# Editing an antibody Fv against a DNA repair methyltransferase

The target was methylated-DNA--protein-cysteine methyltransferase from Chloroflexota: MGITFGTLTETPLGEISFYAGDNGLRRVAFTTLDVLKKTDDIEEIRPSLTGLETIGILLTELNEYLFGIRKSFSVKIDLTSIGEFQRQVLNMTAEIPYGQVRTYGELAKELGKPGASRAVGSALGSNPMPIVIPCHRVIGSDGGLRGYTDGIQTKAFLLSLEGHVVESGKVTKVLEH

The starting Fv, with VH and VL each numbered sequentially, was: VH: QVQLQESGAEVMKPGASVKISCKATGYLIAFYDTEWVKQRPGHGLEWIGEIEPSSGETYYNEKFKGKATFTADTSSNTAYMQLSSLTSEDSAVYYCARDNFYFDYWGQGTTLTVSS VL: DIELTQSPATLSVTPGDSVSLSCRASQSVDILLHWYQQKSHESPRLLIKYASDLHSGIPSRFSGSGSGTDFTLSINSVETEDFGMYFCQQAFDESSTFGGGTKLEIK

This is the structural model for those sequences.
Amino acid sequence: MGITFGTLTETPLGEISFYAGDNGLRRVAFTTLDVLKKTDDIEEIRPSLTGLETIGILLTELNEYLFGIRKSFSVKIDLTSIGEFQRQVLNMTAEIPYGQVRTYGELAKELGKPGASRAVGSALGSNPMPIVIPCHRVIGSDGGLRGYTDGIQTKAFLLSLEGHVVESGKVTKVLEH
Amino acid sequence: QVQLQESGAEVMKPGASVKISCKATGYLIAFYDTEWVKQRPGHGLEWIGEIEPSSGETYYNEKFKGKATFTADTSSNTAYMQLSSLTSEDSAVYYCARDNFYFDYWGQGTTLTVSS
Amino acid sequence: DIELTQSPATLSVTPGDSVSLSCRASQSVDILLHWYQQKSHESPRLLIKYASDLHSGIPSRFSGSGSGTDFTLSINSVETEDFGMYFCQQAFDESSTFGGGTKLEIK
């Protein structure tokens, strides 16, 4: 299987590295490329032509998003290696529009599992493609940010970039227009 | 740097109550759920329940409803568990842990001995 | 309730051996399965998250695999500091459950 890697070395969030295969984008991480390769135990067997196109699109779109220009991604994502429950949660999360938020409880309810807010949070905590799949848009019922795999400061930054006011670890309703 | 410091060992009489504290340093408890776990000698780990300190919301393992009560004080960055109507079966080590989708930091444990 | 069954209950090995510990769930927990180590007189320590992700600072001789109902923790070339208890934990529902544990001891 072909794999193509890419990185943005200097962003407001530090280095962001990613890789794509023959079916689209598979991974985004707030780390260096070398660390990502070790963490995921992934080899460069051969480049993927589709992967090269995907990485080229993501380099442009991610840069535009981080600088406030882009509000949605067109890059193709590959969830084929993701388990059924996690995939359901990630697909619902991918539908949350820029500048909006949902709660863990709301997502659990939409899955037909109103008592499963913790499972939803756990599935989001293992999101392989943060930003592109916008897990930062999922918050507690009180507006609390809860944890974030790459740090609560990153979640606060992304929410602020999207026009939310984040104070004392909570999203406020100041931007209700 | 993240550390959870529990209160010291307790020796209690049957029928009494005890309150175990879990003070966090290196993070704010308002941002993470705090979990409580029981371990009896020769037994495994048993989840008691959790508290979300920012909202005060709690969830208890059914086995511990009426036995354990969680509170939190975000201004002192400390979570608490009270155990009531103590019996010898409550003799155990009690842990608090930070929930970051998995329990990534644990307190050192509080040994509770309930003896007649 | 989701039950986690760990086997074997005890595993006696010599340092340098490679071992595998089993955790089986009574129903699917997807990849929401974590592994903890507890050495004698110590608190549990997170080893593996989401079935296979090595936690920061954990030696690479530890690895995890599985999804759904069947999970494995592997230790390549056991070291003397690895002896102790190993617990799996499911994070699929609100009633977070631990397995009964596997004791890894020196032969």

All structures and outcomes here were computed predictions, and none was measured.

1. We began with VH A30K/E52D and VL E94Y. VH A30 had no stable contact, VH E52 formed a salt bridge with target R146, and VL E94 touched target G115 and R118. With these edits, what we saw was looser predicted binding, so the start remained the incumbent, our best design so far. The complex could not be modelled reliably, which left the cause unclear.

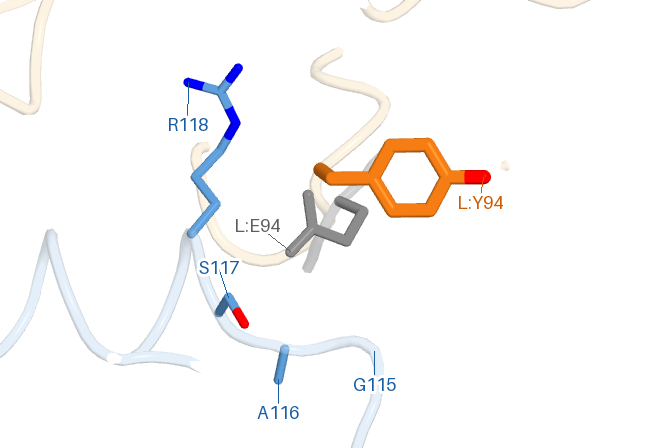
VL E94Y is shown with the old side chain in gray, the new one in orange, and target G115, A116, S117 and R118 in blue. Here and below, any dashes link polar atoms that lie close in one sampled model; the text follows the consensus of the predictions, so the two can differ.

2. Next came VH A30N/E52Y. VH A30, in CDR-H1, had no steady partner, while VH E52, in CDR-H2, paired with target R146 but lay near the acidic target D142. Of the two designs, the better predicted binder was the variant, by far, and it became the incumbent. VH Y52 packed against target G144 and R146 and hydrogen-bonded to the target backbone at L145 and G169, while VH N30 only grazed the target. Trading charge repulsion for aromatic packing plausibly helped, although neither edit was tested alone.

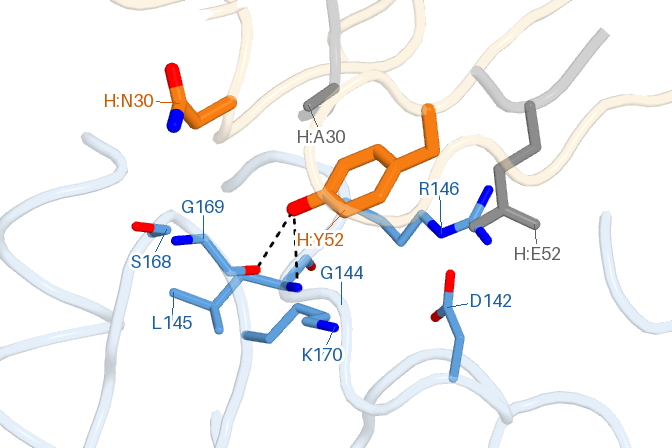
VH A30N/E52Y is shown with target D142, G144, L145, R146, S168 and G169.

3. VH S54W replaced a CDR-H2 serine that hydrogen-bonded to the backbone of target S168 and rested against target K170. In the prediction, it came out far behind the incumbent and was dropped. No dependable binding arrangement emerged. Tryptophan may have been too bulky for a place where a small hydroxyl had approached the target's main chain.

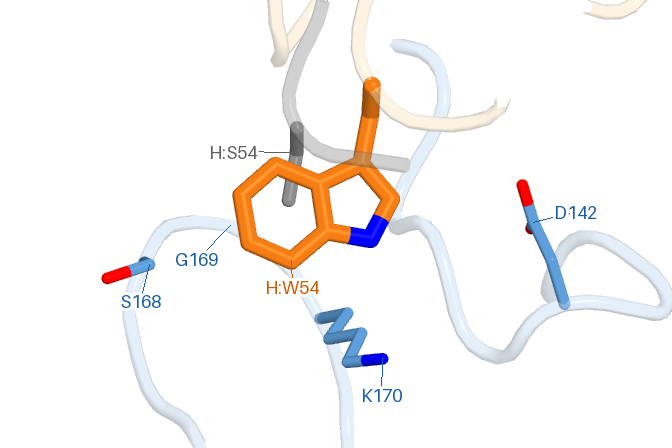
VH S54W is shown with target D142, S168, G169 and K170.

4. This design combined VH E50R/F101L with VL E94F. VH E50 formed a salt bridge with target R118, VH F101 covered target G121, S122, G125, G147 and Y148, and VL E94 hydrogen-bonded to the target backbone at S117 and R118. The verdict was greatly reduced predicted binding, and the incumbent stayed. There was no trustworthy pose to inspect. A positive charge facing target R118 was a reasonable suspect, but the other edits could also have contributed.

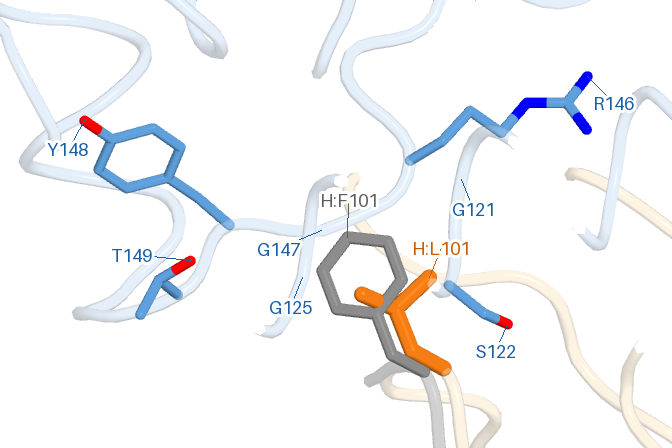
VH F101L is shown with target G121, S122, G125, G147 and Y148.

5. VL S96I changed a CDR-L3 serine that lay against target R118. When it was introduced, we saw tighter predicted binding, and the edit was carried forward. Isoleucine touched the same arginine, and the backbone of VL D93 gained a hydrogen bond to it, although VH E35 lost its salt bridge there. The larger, nonpolar side chain may have supported the arginine's aliphatic stem better and helped seat the loop.

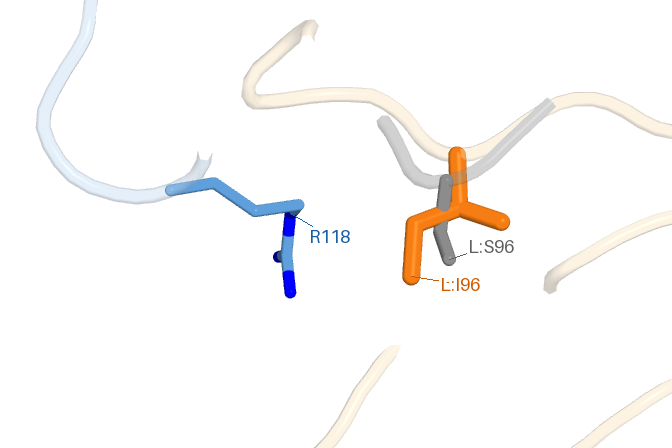
VL S96I is shown with target R118.

6. VH N100Q lengthened a CDR-H3 side chain that hydrogen-bonded to the backbone of target Y148. Between variant and incumbent, the better modelled binder was the incumbent. Glutamine lost that bond and only brushed target Y148 and T149. Both residues carry an amide, so the likely problem was geometry: an extra methylene can push the group past its partner.

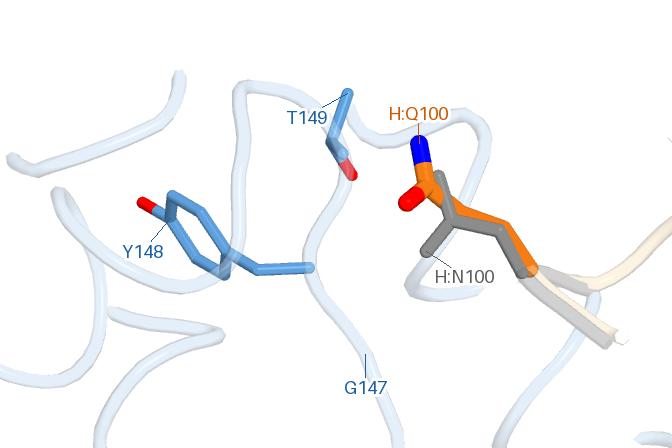
VH N100Q is shown with target G147, Y148 and T149.

7. VH D33T replaced the CDR-H1 aspartate that formed a salt bridge with target R146. It finished behind the incumbent in predicted binding and was set aside. Threonine made only glancing contact with the arginine, suggesting that a neutral hydroxyl could not stand in for the negative charge.

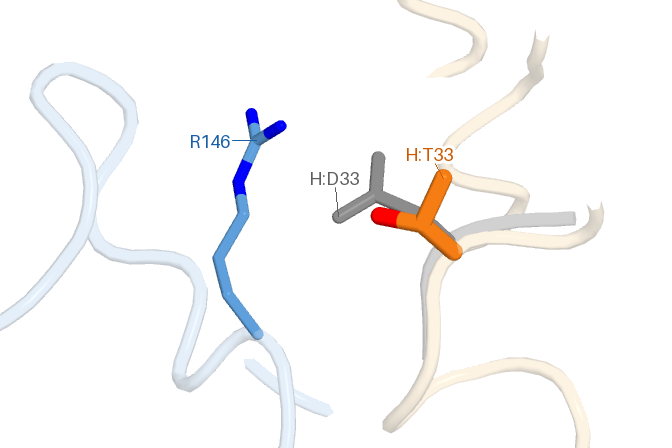
VH D33T is shown with target R146.

8. VH F31Y/Y52E came together with VL E94Y. VH F31 packed against target L145, I152 and G169, VH Y52 lay on target G144 and R146, and VL E94 hydrogen-bonded to target S117 and R118. The computed verdict was reduced binding, so none was kept. VH Y31 preserved the packing, and VL Y94 rested on target R118. VH E52 lacked the tyrosine's hydrogen bonds and put negative charge back beside target D142, a plausible cause that this combination could not isolate.

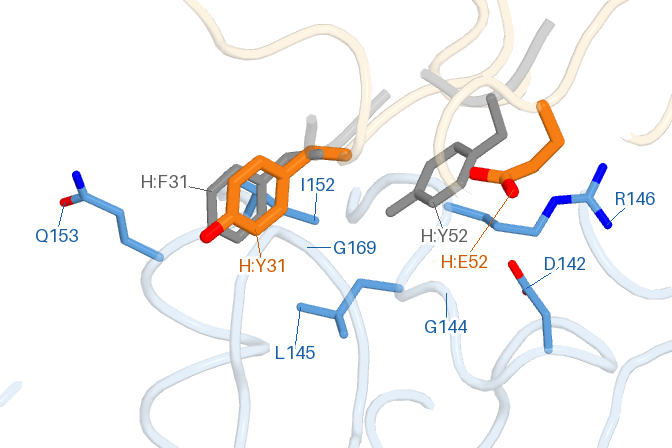
VH F31Y/Y52E is shown with target D142, G144, L145, R146, I152 and G169.

9. We then had VH N30K/Y52E. VH N30 skimmed target S168 and G169, while VH Y52 hydrogen-bonded to the target backbone at L145, R146 and G169. What followed was much looser predicted binding, and the incumbent held. VH K30 hardly reached the target, and VH E52 regained its salt bridge with target R146 while neighbouring residues lost packing. Both designs that removed VH Y52 had now fallen back, suggesting that its ring and hydroxyl were worth more than that charge pair, though other edits accompanied it each time.

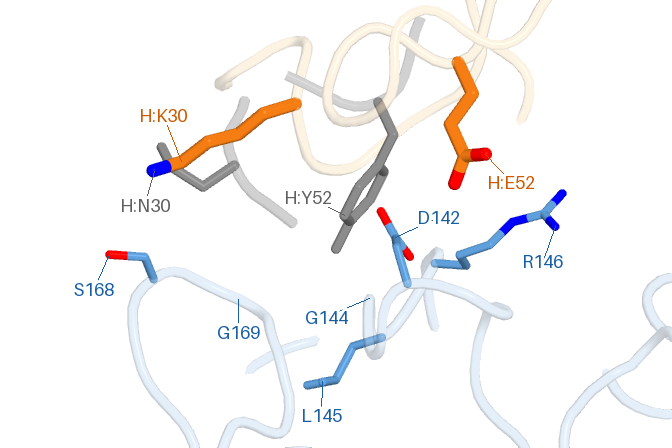
VH N30K/Y52E is shown with target D142, G144, L145, R146, S168 and G169.

10. VL E94Q neutralized a CDR-L3 glutamate that touched target G115 and hydrogen-bonded to the target backbone at S117 and R118. Of the two designs, neither was the clearly better predicted binder, so the incumbent remained. Glutamine gave up those contacts but kept the hydrogen bond from its own backbone to target R118. The glutamate side chain apparently added little overall, perhaps because water could satisfy the same groups.

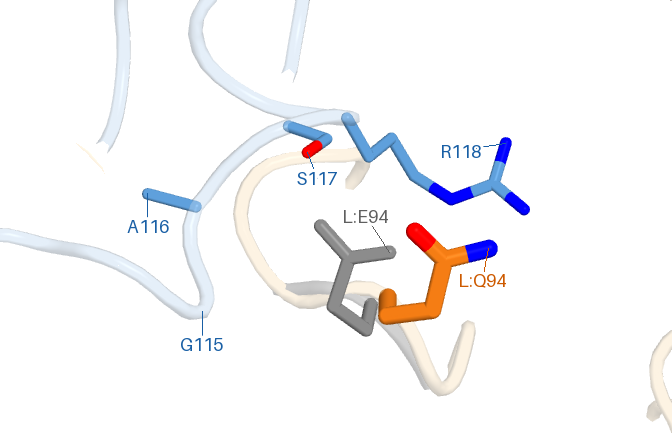
VL E94Q is shown with target G115, A116, S117 and R118.

11. VH S54N returned to the serine that hydrogen-bonded to the backbone of target S168. When modelled, it came out behind the incumbent and was discarded. Asparagine kept that bond and touched target K170, but VH Y52 lost its hydrogen bond to target G169. Together with the tryptophan result, this suggested that larger side chains here disturbed the fit of CDR-H2.

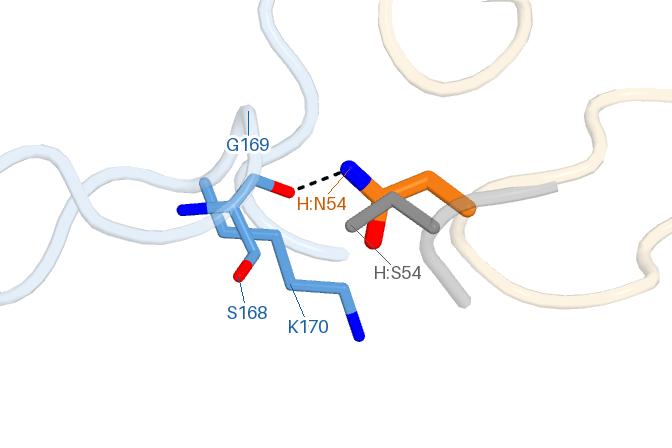
VH S54N is shown with target S168, G169 and K170.

12. VH Y102E was paired with VL Y50W. VH Y102 scarcely met target T149, whereas VL Y50, in CDR-L2, lay against target G125 and S126 and hydrogen-bonded to the backbone of target S122. The verdict was sharply reduced predicted binding, and both edits were dropped. VH E102 had no lasting contact, and VL W50 packed against target S122 and S126 without the hydrogen bond. Either the missing hydroxyl on VL or the new charge in CDR-H3 could have been responsible.

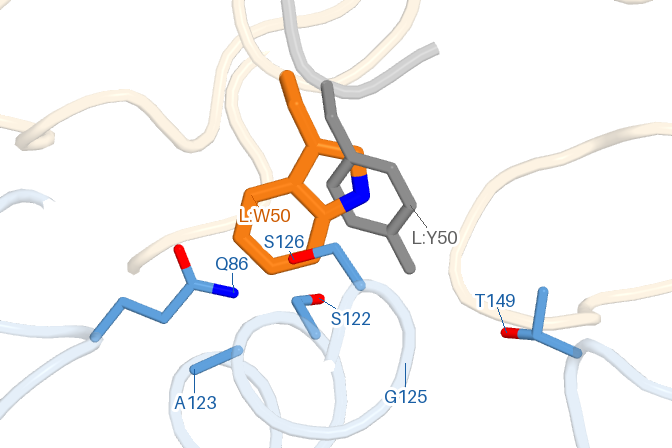
VL Y50W is shown with target S122, G125 and S126.

13. VL L32F enlarged a CDR-L1 leucine that sat against target A119 and S122. With this edit we saw tighter predicted binding, and the variant became the incumbent. Phenylalanine kept those contacts and also reached target F85 and A123. The broader ring probably covered this largely nonpolar helical surface better, enough to outweigh hydrogen bonds lost at VL Y50 and VH Y52.

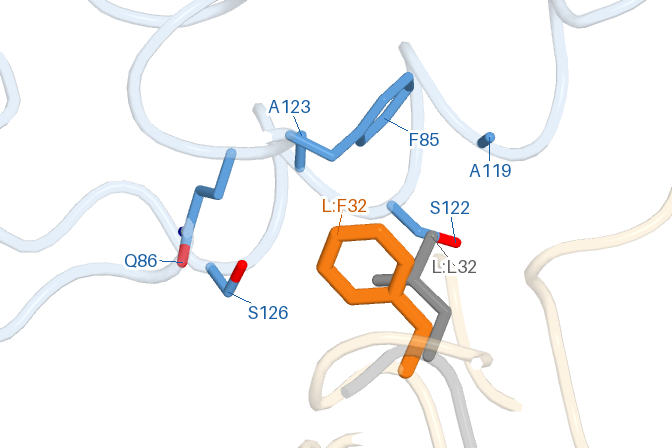
VL L32F is shown with target F85, A119, S122 and A123.

14. VL E94R reversed the charge of the glutamate that contacted target G115, S117 and R118. Neither variant nor incumbent stood out as the better predicted binder, and the glutamate stayed. The new arginine kept its backbone hydrogen bond to target R118 despite their like charges, and VH D99 gained a salt bridge to that residue. The bridge may have offset the repulsion, or the backbone may simply have mattered more than the side chain, as the glutamine result had implied.

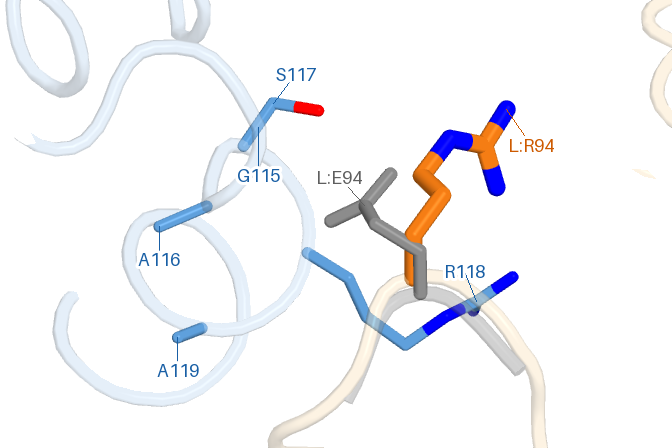
VL E94R is shown with target G115, S117, R118 and A119.

15. VH F31Y/E57L was joined by VL I31R. VH F31 lay against target L145, I152 and G169, and VL I31 brushed target Q86 and S126. VH E57, in CDR-H2, paired with target R146 but sat near the like-charged target D142. This design came out ahead in predicted binding, and all three edits were carried forward. VH Y31 and VL R31 kept their predecessors' contacts, while VH L57 packed against target D142. Relief of repulsion was a plausible reason, but no single edit could be credited.

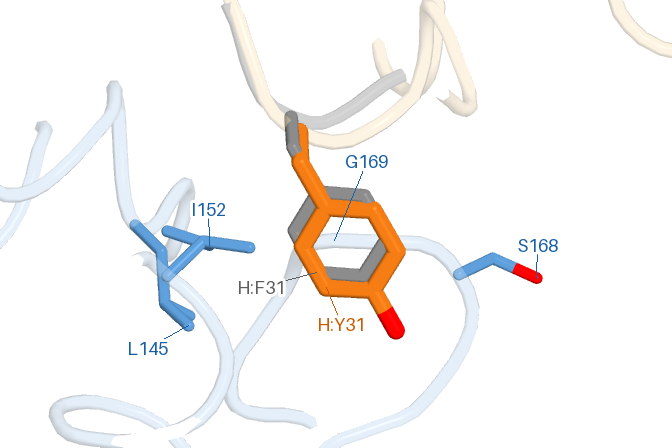
VH F31Y is shown with target L145, I152, S168 and G169.

16. VH L57H/F101N came with VL E94Q. VH L57 touched target D142, VH F101 in CDR-H3 covered target G121, G125, G147 and Y148, and VL E94 hydrogen-bonded to target S117 and R118. The modelled verdict was reduced binding, leaving the incumbent in place. VH H57 and VH N101 made only faint contacts, and VL Q94 kept its backbone bond. Since VL E94Q alone had changed little, the VH edits were the likelier cause. Glycines expose flat backbone that a ring can cover better than a small amide.

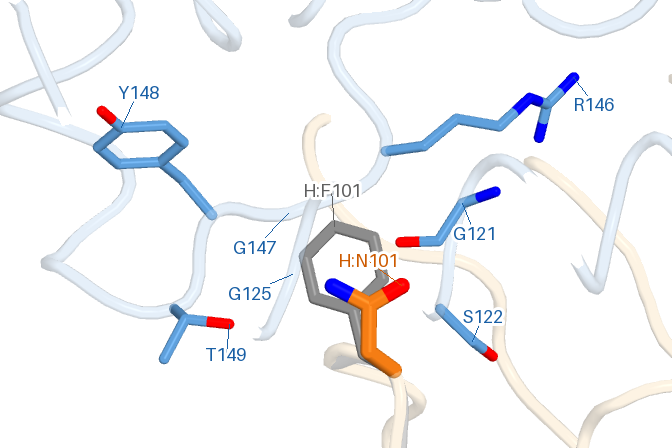
VH F101N is shown with target G121, S122, G125, G147, Y148 and T149.

17. VH D33R was combined with VL F32L/I96S. VH D33 formed a salt bridge with target R146, VL F32 covered the patch around target F85 and A119, and VL I96 touched target R118. With these edits we saw far looser predicted binding, and none was kept. VH R33 lost the bridge and sat near the positive target R118, VL L32 no longer reached target F85 or A123, and VL S96 still touched target R118. Charge reversal probably compounded the cost of undoing two earlier gains.

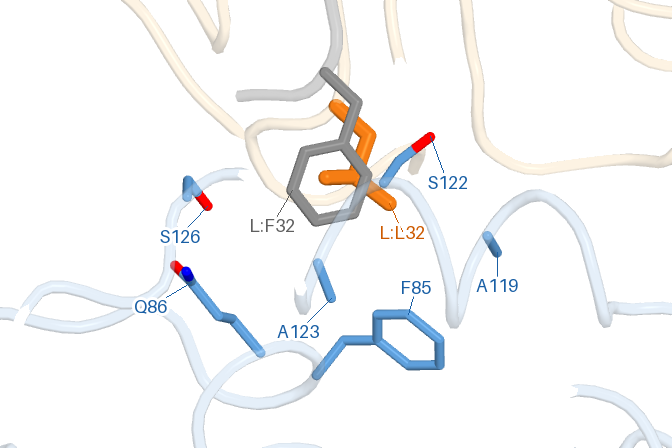
VL F32L is shown with target F85, A119, S122 and A123.

The best overall was design 15, which was predicted to bind far better than the start, with a confidently modelled interface. It carried VH A30N/F31Y/E52Y/E57L and VL I31R/L32F/S96I.

Its sequence was: VH: QVQLQESGAEVMKPGASVKISCKATGYLINYYDTEWVKQRPGHGLEWIGEIYPSSGLTYYNEKFKGKATFTADTSSNTAYMQLSSLTSEDSAVYYCARDNFYFDYWGQGTTLTVSS VL: DIELTQSPATLSVTPGDSVSLSCRASQSVDRFLHWYQQKSHESPRLLIKYASDLHSGIPSRFSGSGSGTDFTLSINSVETEDFGMYFCQQAFDESITFGGGTKLEIK

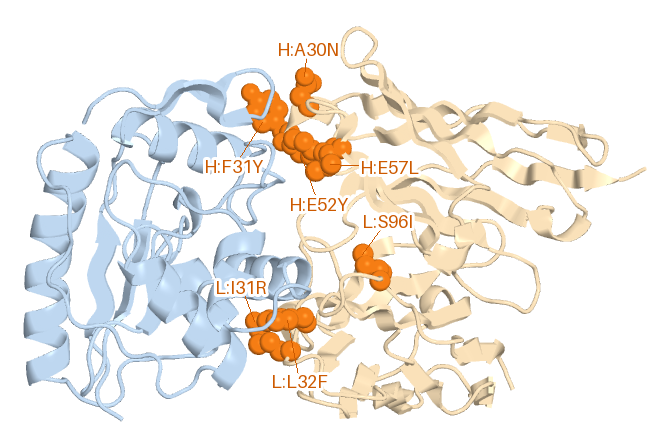
The whole final complex is shown with the target in pale blue, the binder in pale orange, and side chains that differ from the start as orange spheres.

So what did this target want? The predictions favored aromatic rings across the interface: VH Y52 against target G144 and R146, VH F101 over the target's glycines, VL Y50 along the helix at target S122, and VL F32 beside target F85. Of these, only VL F32 was isolated by a single edit. Either phenylalanine or tyrosine at VH position 31 covered target L145 and I152.

Around the target's arginines, the predictions favored an acid at VH D33 for target R146, and nonpolar VL I96, probably with acidic VH E50, for target R118. Near target D142, the better designs had uncharged residues at VH positions 52 and 57. Short polar side chains, VH S54 and VH N100, suited hydrogen bonding to the target backbone, while VL position 94 accepted glutamate, glutamine or arginine. The predictions argued against enlarging those short residues or neutralizing VH D33 and, less directly, against stripping out the rings or placing arginine at VH positions 33 and 50.